The target was an anti-sigma factor antagonist from Eubacteriales, or possibly one domain of it.

Target sequence: MNMIETDCGTYIRLMVEGRIDVTTSPKLQAQILSCFQKKNELVIDFLNVEYISSAGLRALLIGQKTAISKRGNMKLVNVNDTVMHVLKMSGFQNILNIEA

Starting minibinder sequence: SPVEEAREVVEKIVKEVKEGATLEEVKKIAEKLPLDVLEEMLLILIDDHEPKIKEVFKVIASVYGEKERKLEQ

Structure prediction before any mutation:
Amino acid sequence: MNMIETDCGTYIRLMVEGRIDVTTSPKLQAQILSCFQKKNELVIDFLNVEYISSAGLRALLIGQKTAISKRGNMKLVNVNDTVMHVLKMSGFQNILNIEA
Amino acid sequence: SPVEEAREVVEKIVKEVKEGATLEEVKKIAEKLPLDVLEEMLLILIDDHEPKIKEVFKVIASVYGEKERKLEQ
């Protein structure tokens, strides 16, 4: 799993590539927290994310909690149909800000 | 603390669901709870992979989303 952080002025764009699973989700969680120490607006780009496990969902839930605590926002973009299905089946569409 | 309250409520809800409580009954319990408690409940429930508990998680997530949107108004 690779991550590329881009400073977009008012927000940070975090591009994630590969699989988000039990072995990689701690790194994702830490990176999201790091982004929120710099800015209150985060866009996570899922274009190259093909898989997310329950451990990955947990990392996103903690990210959402962090966003709220900072009065900011965390938005997911470019989510493919496979990952979107997992998010919807888990009820995460009610928790997360996901761009269609 | 919201963490201790969340543990107690999750324990109660899980027991009640095992004893036949409906998801509507779970929803009514959740609707009376503050956002910070609901948030901690989601963190506890996400780790339980039993199908009935996954359904409970989705109910809690729905209530959480409704309350969060009302606070933004």

Every structure, and every gain, loss or tie in binding, was a computational estimate rather than a measurement.

## Variant 1: position 39

Predicted binding after changing the binder's glutamate 39 to aspartate was weaker, so the starting design remained the baseline. Glu39, in helix 3, had rested against the target's Lys65, and the shorter Asp39 formed a salt bridge with it. That brought no net benefit, perhaps because exposed charges already interact well with water.

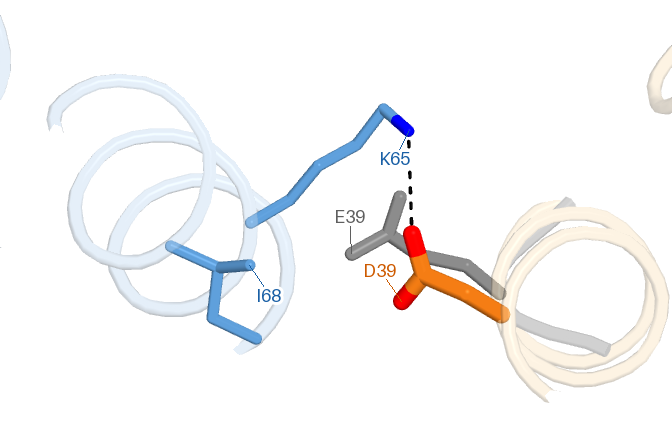
Glutamate 39 to aspartate near Lys65 and Ile68, with the old side chain gray, the new one orange and target residues blue. These views use one predicted model apiece and draw its polar contacts as dashes; only those that persist from model to model count as bonds in the text.

## Variant 2: positions 57 and 68

With phenylalanine 57 to tyrosine and glutamate 68 to tryptophan applied in helix 4, predicted binding was greatly reduced. Phe57 had packed against the target's Ser90, Phe92 and Ile95; Tyr57 kept only Ser90, hydrogen bonding to its backbone. Trp68 lay against the target's Gln64, Lys65, Ile68 and Ile95, where Glu68 had made only glancing contact. The binder also sat differently, and neither edit could be blamed alone.

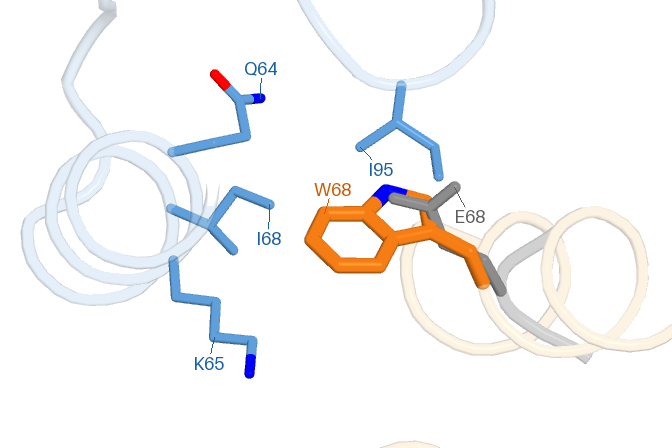
Glutamate 68 to tryptophan near Gln64, Lys65, Ile68 and Ile95, with the old binder overlaid on the new pose.

## Variant 3: position 43

For leucine 43 to isoleucine, in helix 3, the computed result was near parity with the baseline, which was retained. Ile43 kept leucine's contacts with the target's Leu61 and Ile62 and added Lys65, while the binder's Ile46 reached Leu61. Either hydrophobic shape seemed to suit this patch.

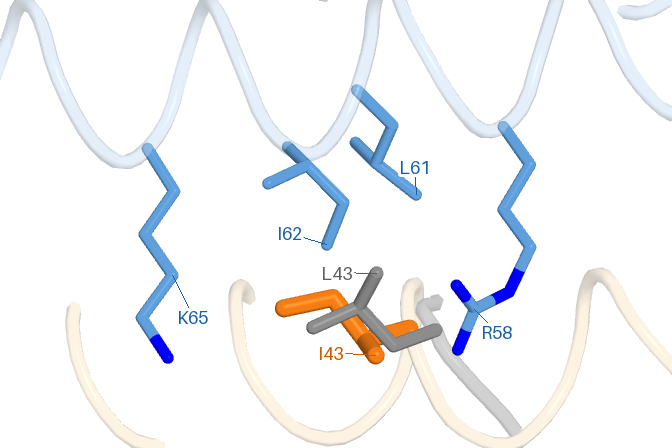
Leucine 43 to isoleucine near Arg58, Leu61, Ile62 and Lys65.

## Variant 4: position 49

Introducing histidine 49 to threonine into a binder loop left predicted affinity about unchanged, and the edit was not kept. His49 had only grazed the target's Ser54, and Thr49 had no stable partner, so there was probably little to lose.

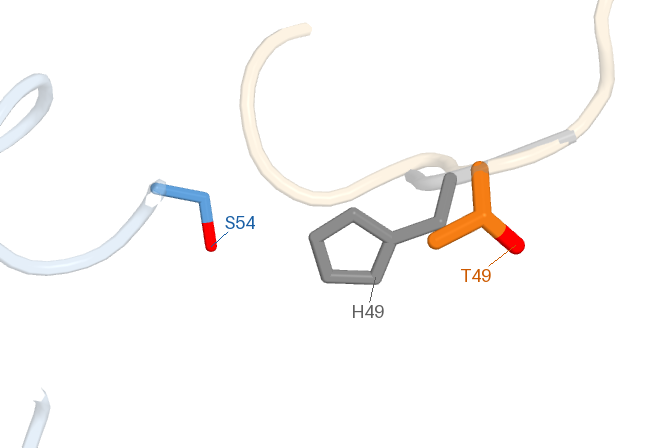
Histidine 49 to threonine near Ser54.

## Variant 5: position 43

Here leucine 43 to histidine lowered predicted binding. His43 touched the target's Leu61, Ile62 and Lys65, just as isoleucine had, but the binder's Leu42 lost Leu61 while Ile46 gained it. A polar ring was probably a poorer match for this greasy surface, even with the same neighbors.

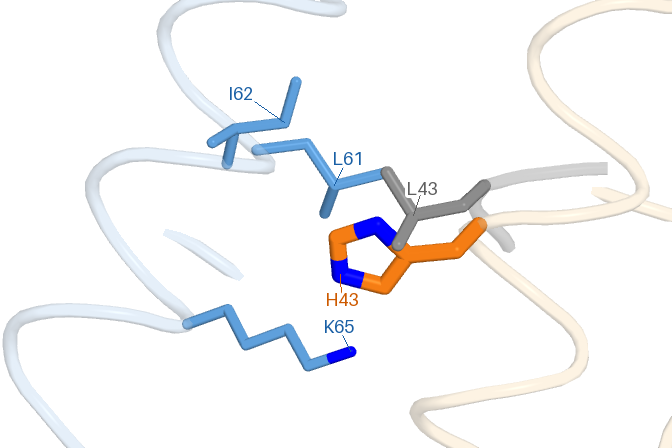
Leucine 43 to histidine near Leu61, Ile62 and Lys65.

## Variant 6: position 61

Modelled binding after alanine 61 to valine, in helix 4, was much weaker. Val61 kept alanine's contact with the target's Ile95 and added Gly91, but the binder's Leu42 and Phe57 both came away from Ile95. The extra bulk apparently propped open a closely fitted spot.

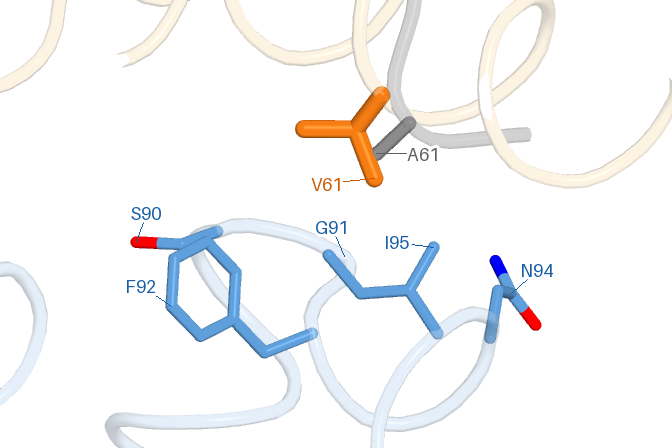
Alanine 61 to valine near Gly91, Phe92 and Ile95.

## Variant 7: positions 35 and 68

With leucine 35 to isoleucine and glutamate 68 to arginine applied, predicted binding was enhanced, and this variant became the baseline. Neither side chain at 35, in helix 3, held a steady target contact. Where Glu68 had only skimmed the surface, Arg68 hydrogen bonded to the backbone of the target's Ile95, although the binder's Leu43 lost the target's Ile62. Arginine's long reach and hydrogen bond donors suit backbone carbonyls, a plausible explanation, but the edits were never tested separately.

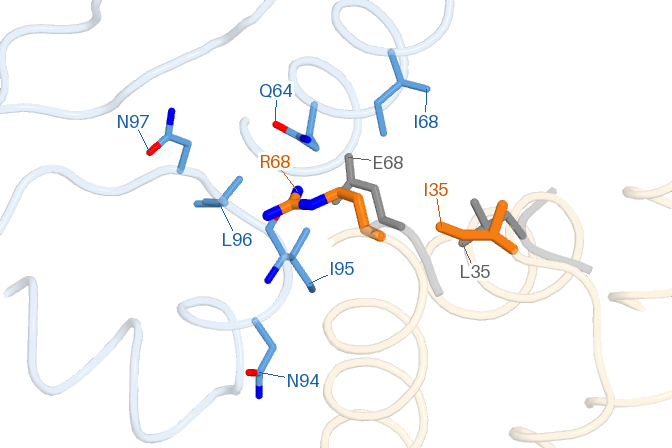
Glutamate 68 to arginine and leucine 35 to isoleucine, with the target's Gln64, Ile68 and Asn94 through Asn97.

## Variant 8: position 42

For leucine 42 to isoleucine, in helix 3, the computed result was a large loss against the new baseline. Both side chains packed against the target's Leu61 and Ile95, and the binder's Lys58 even gained a hydrogen bond to the target's Met89 backbone. The contacts did not explain the loss; branching nearer the backbone may have fitted poorly here.

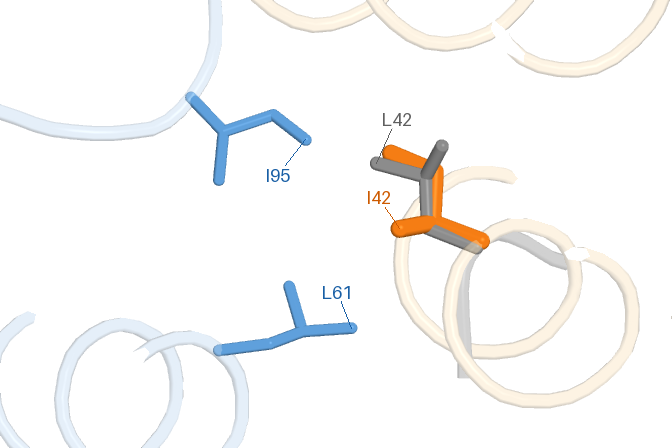
Leucine 42 to isoleucine near Leu61 and Ile95.

## Variant 9: position 61

Introducing alanine 61 to lysine sharply decreased predicted affinity. The binder adopted another pose, with Lys61 hydrogen bonding to the backbones of the target's Lys88 and Met89 instead of resting on Ile95. A long, charged side chain presumably could not fit where alanine had sat.

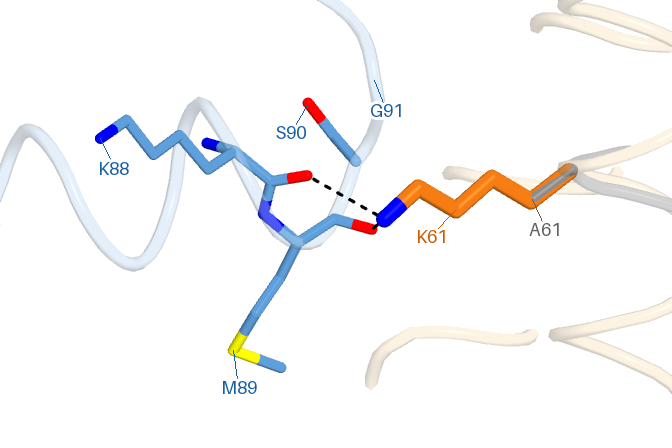
Alanine 61 to lysine near Lys88 through Gly91, with the old binder overlaid on the new pose.

## Variant 10: positions 49 and 58

Here histidine 49 to asparagine and lysine 58 to glutamate together lowered predicted binding. Asn49 lost the faint contact with the target's Ser54. In helix 4, Lys58 had leaned on the target's Ser90, whereas Glu58 only brushed Met89, Ser90 and Gly91. New hydrogen bonds from the binder's Leu43 and Tyr64 did not compensate. Since position 49 had tolerated threonine, the charge reversal was the likelier cause.

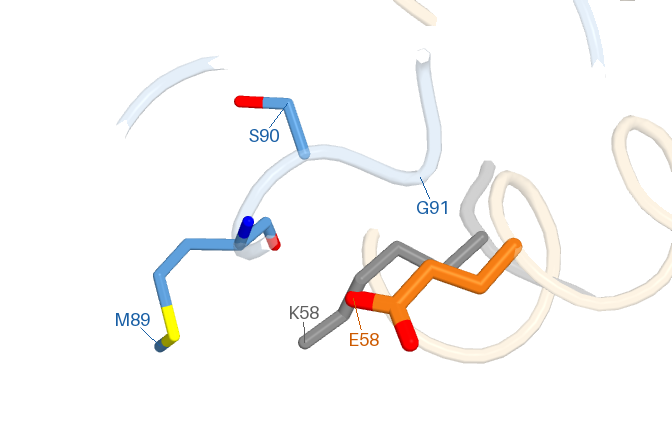
Lysine 58 to glutamate near Met89, Ser90 and Gly91.

## Variant 11: position 65

Predicted binding after glycine 65 to threonine, in helix 4, was far weaker. Thr65 pressed against the target's Asn94, which glycine had scarcely reached. Despite gains at the binder's Leu43 and Lys58, its Leu42 lost both Leu61 and Ile95 on the target. Glycine's lack of a side chain probably let the helices settle close.

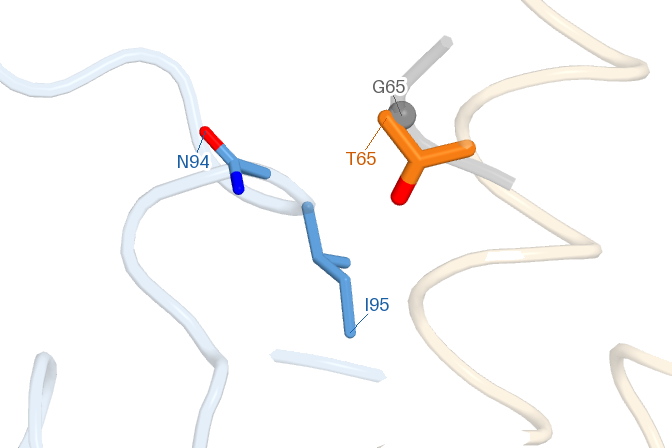
Glycine 65 to threonine near Asn94 and Ile95.

## Variant 12: position 61

With alanine 61 to aspartate applied, predicted binding was greatly reduced. No reliable pose emerged, so the new contacts could not be read. Burying a charge against the target's Ile95, in place of a methyl group, would probably have been costly.

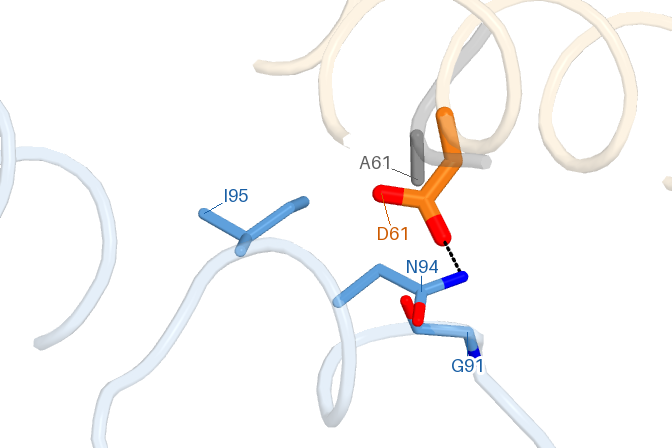
Alanine 61 to aspartate near Gly91, Asn94 and Ile95.

## Variant 13: position 39

For glutamate 39 to glycine, the computed result was a gain, and this variant became the baseline. Gly39 gave up the contact with the target's Lys65, but its neighbors benefited: the binder's Ile35 packed against the target's Ile68, Glu40 against Lys65, and Leu43 against Ile62. Together with the aspartate result, this suggested that room at 39 was worth more than an acidic partner for Lys65.

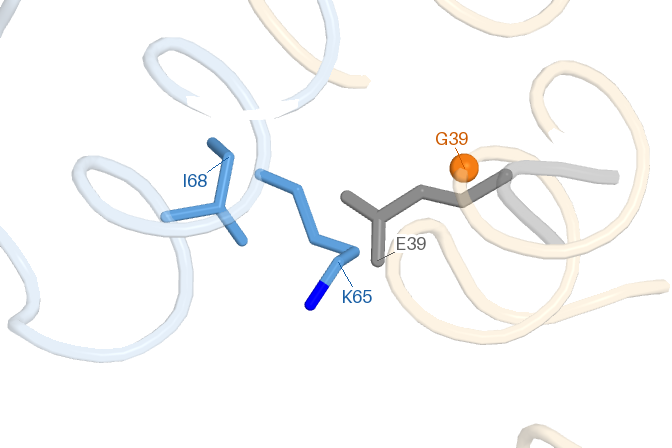
Glutamate 39 to glycine near Lys65 and Ile68.

## Variant 14: positions 58 and 64

Introducing lysine 58 to arginine and tyrosine 64 to valine greatly decreased predicted affinity. Arg58 preserved lysine's hydrogen bond to the target's Met89 backbone and its contact with Ser90. Tyr64, in helix 4, had hydrogen bonded to the target's Gln64 and covered Gln64 and Ile95, whereas Val64 merely grazed Asn94. The binder's Ile35, Glu40 and Arg68 also lost contacts, while Ile46 and Phe57 gained the target's Leu61. Losing the ring was the likelier cause, though it was not isolated.

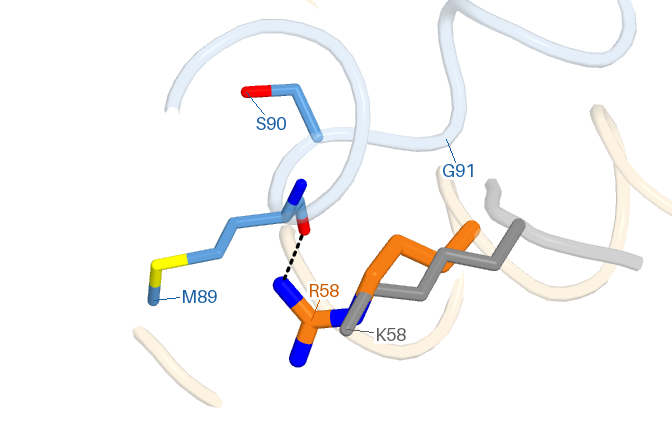
Lysine 58 to arginine near Met89, Ser90 and Gly91.

## Variant 15: positions 42 and 61

Here leucine 42 to methionine and alanine 61 to leucine lowered predicted binding severely. Met42 kept the target's Leu61 but lost Ile95. The binder's new Leu61 spread across the target's Gly91, Phe92 and Ile95, while Phe57 left Ile95, and Ile35 and Glu40 lost packing too. This resembled the crowding inferred for valine, although either edit could have contributed.

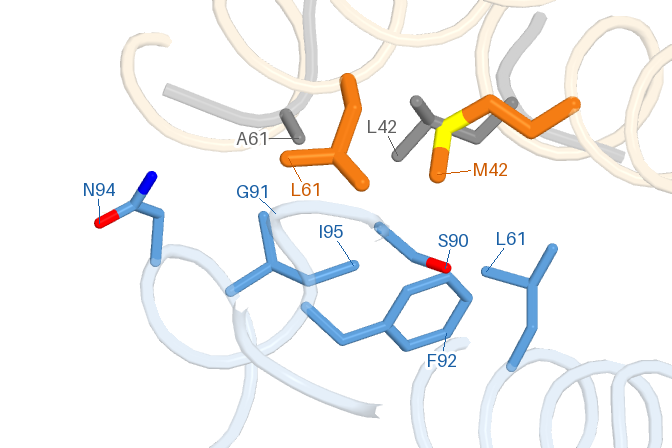
Alanine 61 to leucine and leucine 42 to methionine, with the target's Leu61, Gly91, Phe92 and Ile95.

## Variant 16: position 62

Modelled binding after serine 62 to histidine, in helix 4, was about the same, so the baseline stood. Both side chains made only slight contact with the target's Asn94, suggesting that this position lay at the rim, with room to spare.

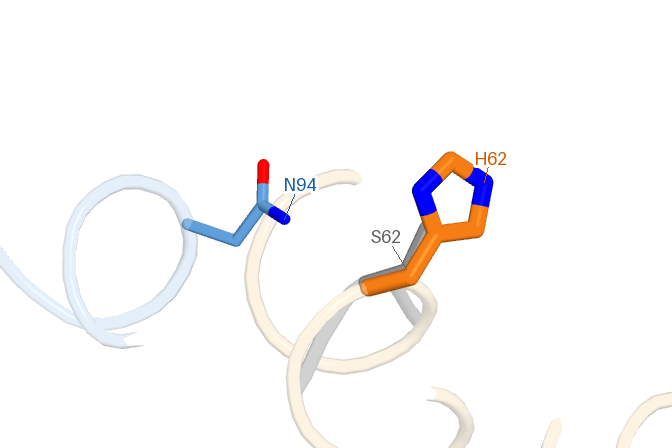
Serine 62 to histidine near Asn94.

## Variant 17: positions 47 and 71

With aspartate 47 to serine and leucine 71 to lysine applied, predicted binding was reduced. Asp47, in the loop after helix 3, had formed a salt bridge with the target's Arg58, which neutral Ser47 could not replace. Lys71, in helix 4, gave up a faint contact with the target's Ile68, and the binder's Arg68 stopped packing against Asn97. The broken salt bridge was the leading suspect.

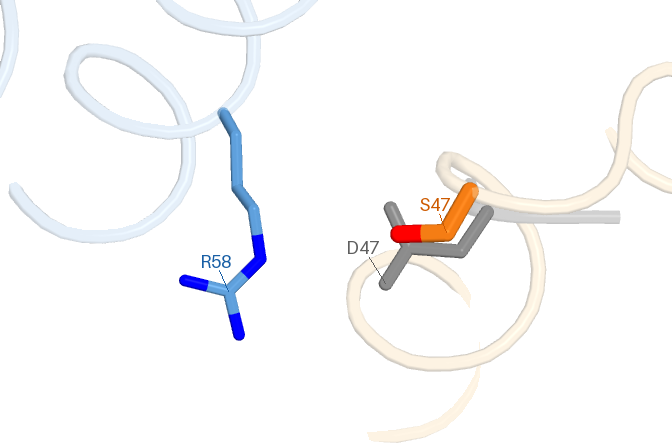
Aspartate 47 to serine near Arg58.

## Variant 18: positions 47 and 57

For aspartate 47 to asparagine with phenylalanine 57 to tyrosine, the computed result was a loss. Asn47 only brushed the target's Ser54 and Arg58, forming no salt bridge. Tyr57 again traded the target's Phe92 and Ile95 for Ser90, perhaps because its hydroxyl needed a polar partner. Contacts elsewhere shifted both ways, including new hydrogen bonds to the target's Asn97. Either edit could have accounted for the decline.

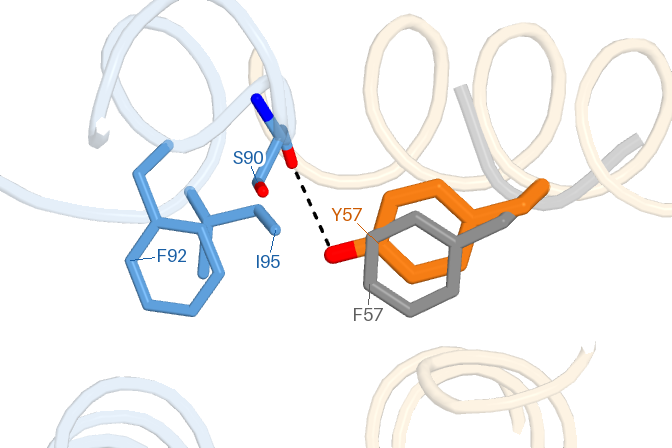
Phenylalanine 57 to tyrosine near Ser90, Phe92 and Ile95.

## What the predictions favored

The best design was variant 13, carrying leucine 35 to isoleucine, glutamate 39 to glycine and glutamate 68 to arginine. Its interface was modelled with confidence, and its predicted binding was far better than the starting design's.

Final sequence: SPVEEAREVVEKIVKEVKEGATLEEVKKIAEKLPIDVLGEMLLILIDDHEPKIKEVFKVIASVYGEKRRKLEQ

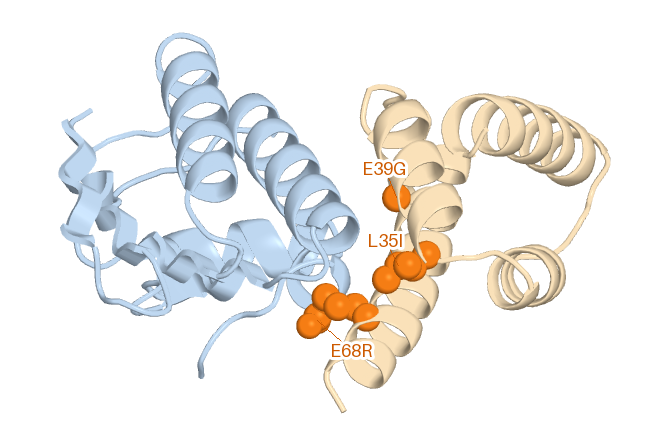
The final complex, with the target pale blue, the binder pale orange and side chains that differ from the start as orange spheres.

The predictions favored close hydrophobic packing on the target's Leu61, Ile62, Phe92 and Ile95. The binder supplied it through leucine at 42, leucine or isoleucine at 43, the unvaried Ile46, and the aromatic Phe57 and Tyr64, with Ile35 reaching the target's Ile68. Small residues appeared just as important: alanine at 61 and glycine at 39 and 65 seemed to let the larger side chains settle.

Around that center, the favored design paired the binder's Asp47 with the target's Arg58, and Glu40 with Lys65. The binder's Lys58 and Arg68 donated hydrogen bonds to the target's backbone, at Met89 and at Asn94 through Leu96 respectively. Support for the choices at 35, 47, 57, 58, 64 and 68 came only from paired edits, while positions 49 and 62 looked tolerant.

The predictions argued against bulk or charge at binder position 61, threonine at 65, isoleucine at 42, histidine at 43 and an acid at 39. Less certainly, they disfavored tyrosine at 57, an acid at 58, and removing the charge at 47 or the ring at 64. A new contact was seldom worth having if it displaced the hydrophobic packing around the target's Ile95.